A binder for this site on ferrous iron transport protein A from Ruminobacter faced a mixed chemical problem. A strand edge offered backbone hydrogen bonds, while the surface around it interleaved hydrophobic side chains with charges of both signs. Covering such a surface takes water away from polar groups, which then need new partners.

Target sequence: MILKDMKVGQRGRIIKLHSEGTYNRRLCEMGFIPGTEFTVTHCAPLGSPMAIAVRGYEIIVGIDDARKVEVETI

Starting nanobody: QVQLVESGGGLVQAGGSLRLSCAASGRTSSITAFGWFRQAPGKEREIVGAIVLALDHAYYADSVRGRVTISRDYAQNTVYLQMNSLKPEDTAVYYCAAVSSSSSFNIDDPNDYDYWGQGTQVTVSS

All structures here were predicted, and the binding outcomes were computed from their interfaces rather than measured. Numbering is sequential along each chain, not by an antibody scheme.

In the starting model, the binder's CDR3 paired with the target strand at Glu58 and Ile60, while CDR2 rested against target His42 and Pro49. Each mutant was built on and compared with the best design so far, the incumbent.

The first mutant combined S102N, S103E and N106R in CDR3. Both serines had only grazed target Gly62, and Asn106 had brushed target Met30, Tyr57 and Glu58. The predicted effect on affinity was beneficial, and this became the incumbent. Glu103 formed a salt bridge with target Arg26, Arg106 lay against target Met30 and Tyr57, and Asn102 stayed peripheral. Either the charge pair or arginine's longer reach may have helped.

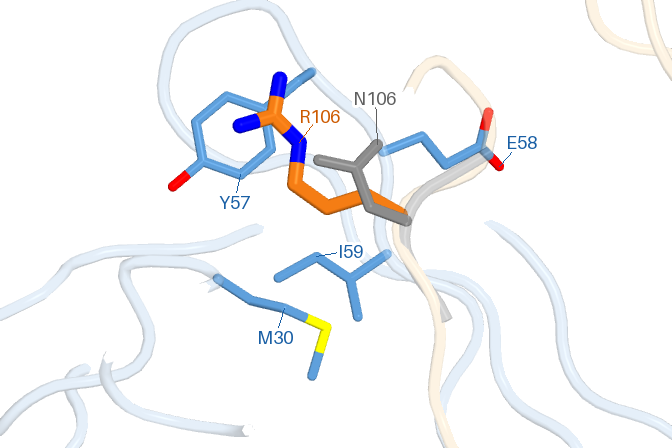
N106R near target Met30, Tyr57 and Glu58, with the old side chain gray, the new one orange and target residues blue. The close-ups each come from a single predicted structure, whose polar contacts are dashed; only those that persist from model to model count as bonds in the text.

A54L and F105L changed residues resting on target Pro49 and Ile60, respectively. Against the incumbent, this mutant was predicted to bind more weakly. Both leucines kept those partners, but binder Glu103 and Ser104 lost their bonds to target Arg26. A small shift of CDR3 could have been responsible.

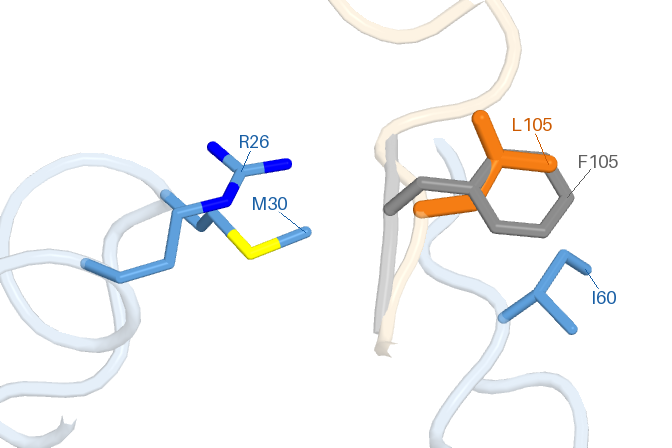
F105L with target Arg26, Met30 and Ile60.

H57G and S104D replaced a CDR2 histidine hydrogen-bonded to target His42 and Glu58, and a serine bonded to target Asp65 and the Gly62 backbone. The modelled result was a far poorer binder than the incumbent. Gly57 made no lasting contact, Asp104 sat close to target Asp65, and the salt bridge from binder Glu103 disappeared. Repulsion between the aspartates probably compounded the lost contacts.

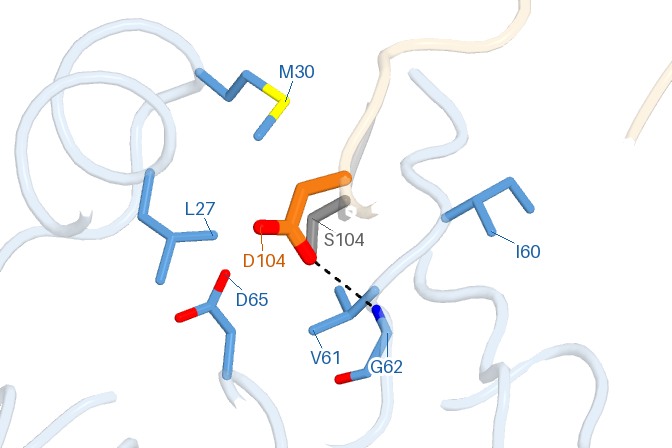
S104D with target Leu27, Gly62 and Asp65.

S104Y, F105Y and I107L altered the same serine and the residues paired with target Ile60 and Glu58. Binding was expected to be far weaker than the incumbent's. The strand pairing survived, but Tyr104 spread over target Arg26, Leu27 and Met30 and bonded to the Tyr23 backbone, giving up serine's bonds to Gly62 and Asp65. That exchange was a plausible cost, although Leu107 also lost its side-chain contact with target Glu58.

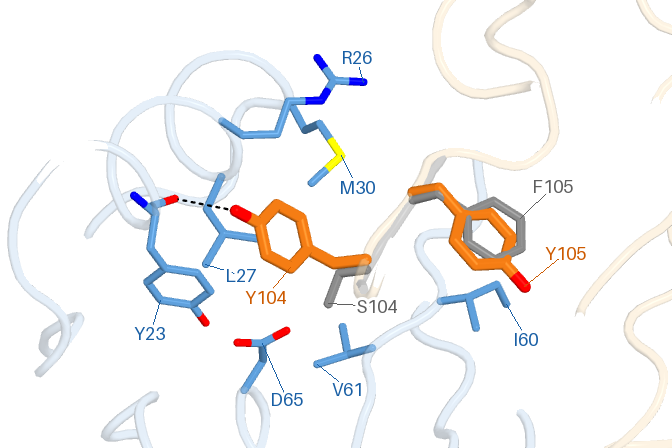
S104Y and F105Y with target Tyr23, Leu27, Ile60 and Asp65.

S104T and I107V added a methyl group to the serine beside target Asp65 and shortened the isoleucine lying on target Glu58 and Ile60. The computed effect on affinity was favorable, and both substitutions were carried forward. Thr104 kept the bonds to target Gly62 and Asp65 while reaching Leu27 and Val61, and Val107 retained isoleucine's partners. Threonine plausibly added hydrophobic contact without sacrificing the hydroxyl. Binder Glu103 traded its salt bridge for a backbone bond to target Gly62.

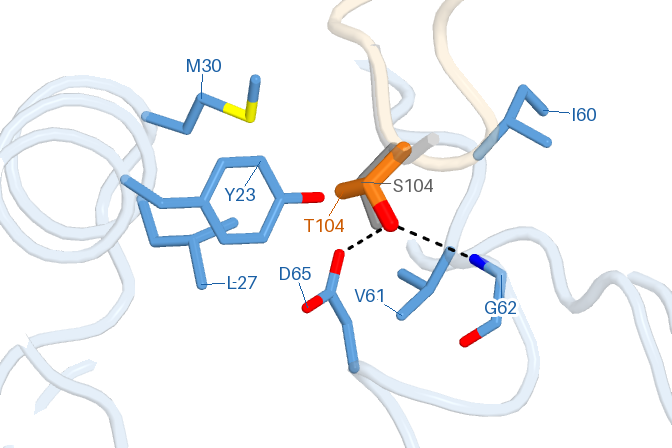
S104T with target Leu27, Val61, Gly62 and Asp65.

T104G and V107I removed the side chain nestled against target Leu27, Met30 and Val61, and restored isoleucine over target Ile60. Compared with the incumbent, the mutant bound far more weakly in the prediction. Gly104 offered only backbone bonds to target Arg26 and Asp65, whereas Ile107 matched valine's contacts. The vacated space and glycine's flexibility were therefore the likelier causes.

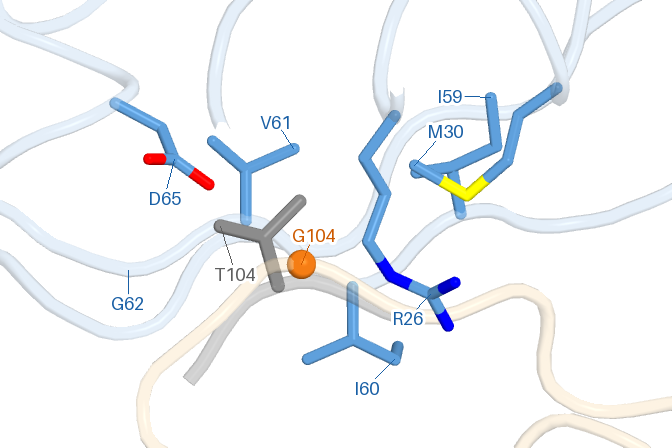
T104G with target Arg26, Met30, Val61 and Asp65.

L55M, R106N and D112L came together. Leu55 had covered target His42, Cys43, Ala44 and Pro49, Arg106 had leaned on target Tyr57, and Asp112 had formed a salt bridge with target Arg26. The model indicated a much poorer binder than the incumbent. Met55 shifted toward target Ala51 and Ile60, Asn106 still met target Tyr57, and Leu112 scarcely reached the target. Losing aspartate's charge pair may have mattered, even though binder Glu103 bridged to Arg26 again.

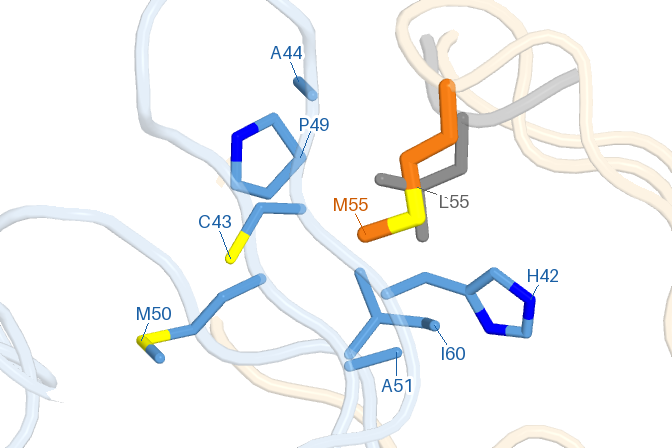
L55M with target His42, Ala44, Pro49 and Ile60.

H57T, R106I and D108G replaced the histidine bonded to target His42 and Glu58, the arginine on target Tyr57, and an aspartate that skimmed that tyrosine. Binding was expected to be on par with that of the incumbent, which stayed in place. Thr57 touched target His42, Ile106 met target Met30 and Tyr57, and Gly108 had no regular partner. Binder Tyr59 now engaged target His42 and Glu58, perhaps compensating for the histidine.

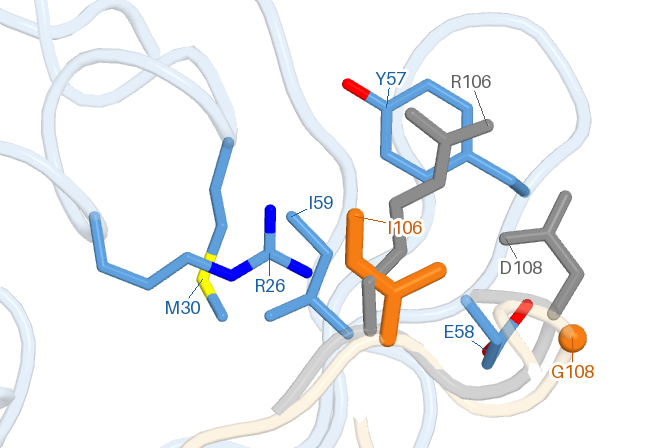
R106I and D108G with target Met30, Tyr57 and Glu58.

N102W and D112Y put aromatic rings in place of an unengaged asparagine and the aspartate paired with target Arg26. The predicted effect on affinity was detrimental. Trp102 only brushed target Gly62, which lost its backbone bond to binder Glu103, and Tyr112 lay against target Arg26 and Met30. Ring contact seemed an inadequate replacement for the salt bridge, though the tryptophan may have contributed.

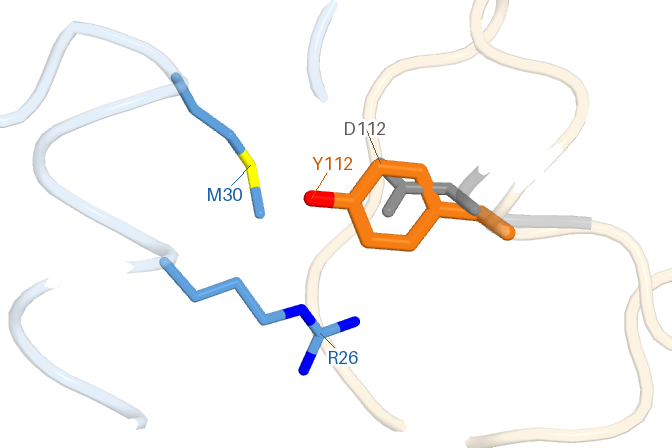
D112Y with target Arg26 and Met30.

N102Q, T104K and D112Y changed those same positions along with the threonine bonded to target Gly62 and Asp65. Relative to the incumbent, modelled binding was far weaker. Gln102 hydrogen-bonded to target Arg26 and Lys104 formed a salt bridge with target Asp65, but threonine's Gly62 bond and the Asp112 salt bridge were gone. A complementary charge apparently did not repay those losses and the cost of confining a long lysine.

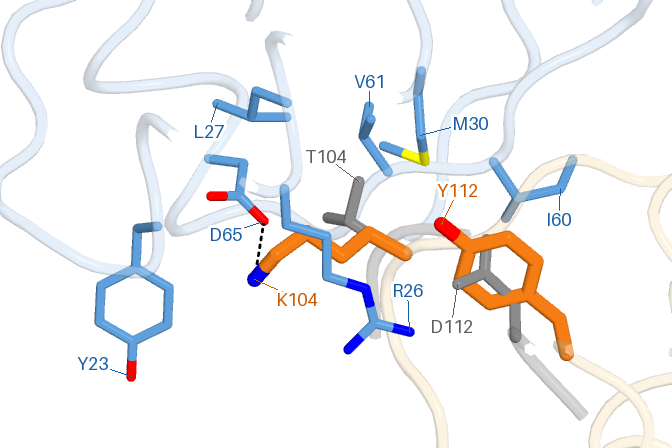
T104K and D112Y with target Arg26, Met30 and Asp65.

H57L and T104W replaced the histidine beside target His42 and Glu58 and the threonine against target Leu27, Met30 and Val61. This was predicted to be a far poorer binder than the incumbent. Trp104 reached further, to target Phe32, Ile59 and Val69, and still bonded to Asp65, but no longer to Gly62. Leu57 could not supply histidine's hydrogen bonds. Wider hydrophobic contact probably failed to offset the polar losses.

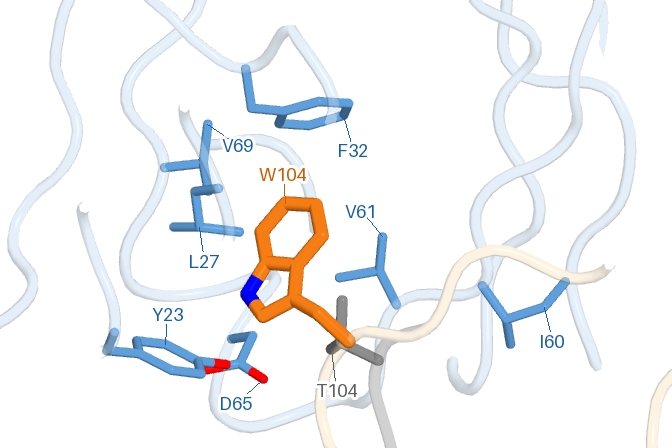
T104W with target Leu27, Phe32, Asp65 and Val69.

T104N, F105M and R106K altered consecutive residues that had touched target Val61, Ile60 and Tyr57, respectively. Expected binding fell far below the incumbent's. Met105 and Lys106 kept their predecessors' partners. Asn104 preserved the bonds to target Gly62 and Asp65 but lost Leu27 and Val61, suggesting that hydrogen bonding alone was insufficient there. Removing the phenylalanine ring may also have hurt.

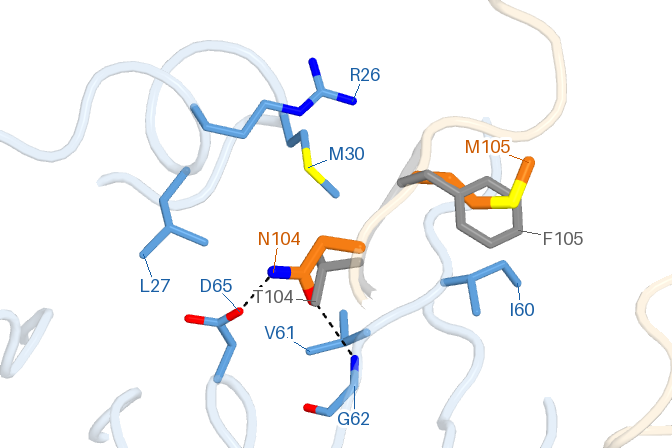
T104N and F105M with target Ile60, Gly62 and Asp65.

T104F, V107F and D108Y enlarged the threonine bonded to target Gly62 and Asp65, the valine paired with target Glu58, and the aspartate near target Tyr57. The computed effect on affinity was strongly detrimental. Phe104 reached target Tyr23 and Phe32 but lacked the Gly62 bond, Phe107 lost the backbone pairing with Glu58, and Tyr108 rested on target Tyr57. The added bulk likely pried part of CDR3 from the strand.

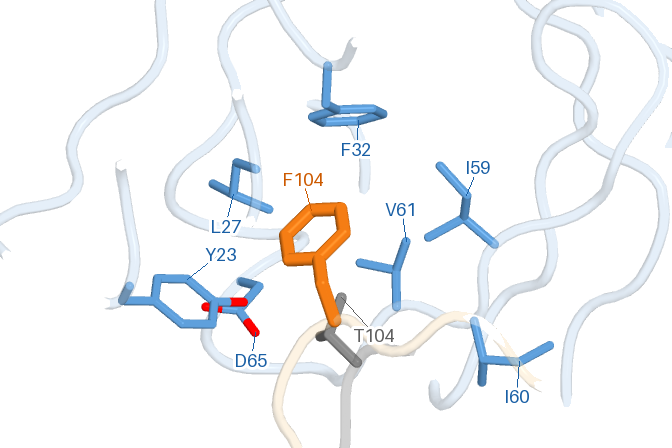
T104F with target Tyr23, Leu27, Phe32 and Asp65.

L55N, T104L and D112F replaced the leucine over target His42 and Pro49 and the polar partners of target Asp65 and Arg26. Set against the incumbent, the mutant was predicted to bind much more weakly. Asn55 hydrogen-bonded to His42 and the Pro49 backbone but covered less of that patch. Leu104 and Phe112 made only nonpolar contacts, plausibly leaving both target charges less well satisfied.

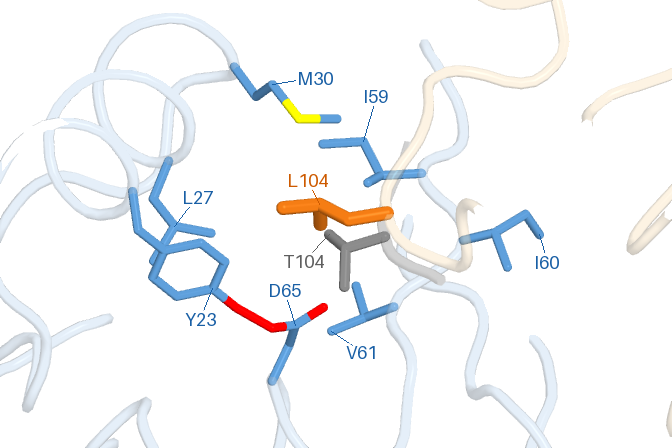
T104L with target Tyr23, Leu27, Met30 and Val61.

T32K and H57T changed a CDR1 threonine with no persistent target contact and the histidine bonded to target His42 and Glu58. The prediction was a better binder, which became the incumbent. Lys32 also stayed off the target, while Thr57 rested on His42. Binder Tyr59 settled on target Glu58, and binder Asn102 on target Arg26. These contacts did not clearly explain the gain, and H57T had earlier been part of a neutral mutant, so neither substitution could take sole credit.

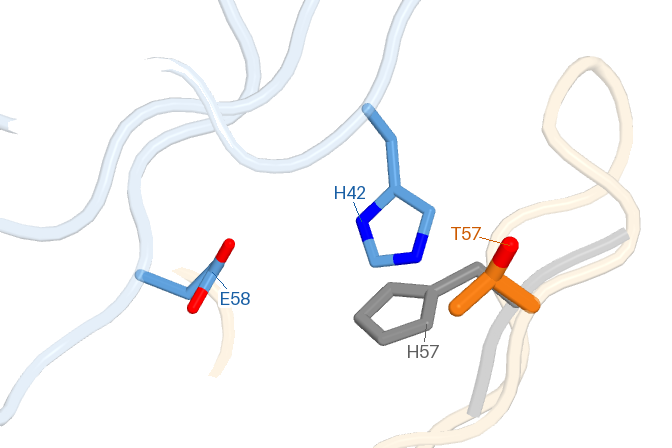
H57T with target His42 and Glu58.

E103S and F105L changed residues whose backbones paired with target Gly62 and Ile60. Binding was expected to be weaker than the incumbent's. Both pairings persisted, but binder Asn102 and Thr104 lost contact with target Arg26. The earlier F105L mutant had also loosened contacts to Arg26, hinting that the ring helped position the loop.

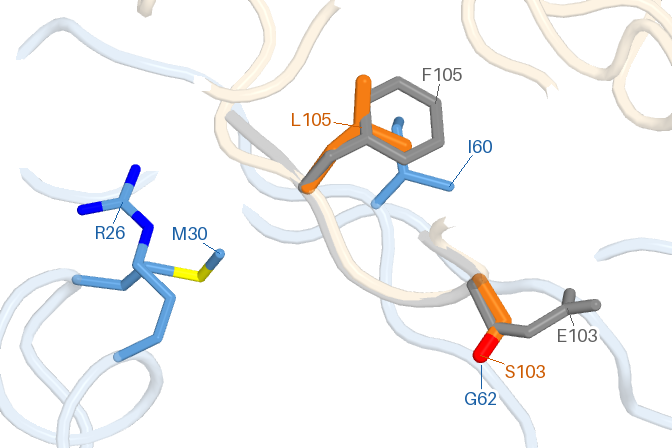
F105L and E103S with target Arg26, Ile60 and Gly62.

E103I and T104L replaced the glutamate paired with target Gly62 and the threonine bonded to target Arg26, Gly62 and Asp65. The modelled effect on affinity was severely detrimental. Ile103 kept its backbone bond, whereas Leu104 retained the hydrophobic neighbors but none of threonine's hydrogen bonds. The missing hydroxyl was the most plausible cause.

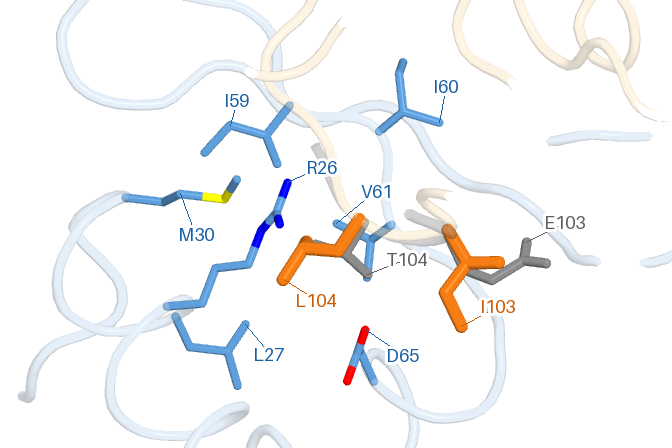
T104L and E103I with target Arg26, Leu27, Val61 and Asp65.

V52F and R106I altered a CDR2 valine on target Ile60 and the arginine on target Tyr57. Versus the incumbent, predicted binding was weaker. Phe52 still touched Ile60 and Ile106 added target Met30, but binder Thr104 lost target Leu27 and binder Asn102 lost target Arg26. Since R106I had appeared in a neutral mutant, crowding by the new ring was a reasonable but unproven explanation.

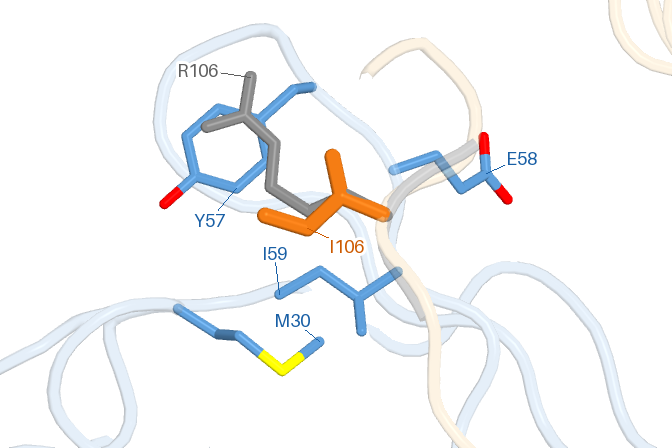
R106I with target Met30, Tyr57 and Glu58.

The best design overall carried T32K, H57T, S102N, S103E, S104T, N106R and I107V. Its interface was modelled with confidence, and it was predicted to bind far better than the starting nanobody.

Final sequence: QVQLVESGGGLVQAGGSLRLSCAASGRTSSIKAFGWFRQAPGKEREIVGAIVLALDTAYYADSVRGRVTISRDYAQNTVYLQMNSLKPEDTAVYYCAAVSSNETFRVDDPNDYDYWGQGTQVTVSS

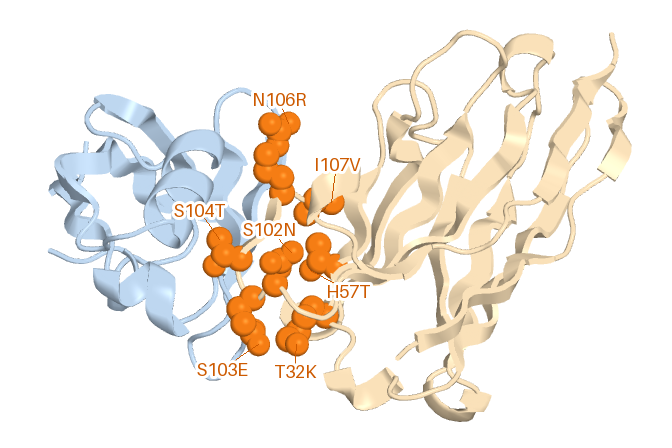
The final complex, with the target pale blue, the binder pale orange and side chains that differ from the start as orange spheres.

The predictions favored a CDR3 whose backbone at positions 103, 105 and 107 paired with target Gly62, Ile60 and Glu58. Within it, position 104 was best served by a small hydroxyl-bearing side chain, with threonine bonding to target Gly62 and Asp65 while touching Leu27, Met30 and Val61. Every mutant with anything other than serine or threonine there fared far worse, although each carried other substitutions too.

Around that core, the favored binder had phenylalanine at 105, a compact aliphatic residue at 107, aspartate at 112 facing target Arg26, and Val52, Ala54 and Leu55 covering the patch from target Ile60 to Pro49 and His42. Binder positions 57 and 106 accepted more than one kind of side chain. The changes to avoid, by these predictions, were bulk, charge or glycine at 104, a hydrophobic replacement for Asp112, and large side chains that gained surface contact at the expense of the hydrogen bonds along the strand.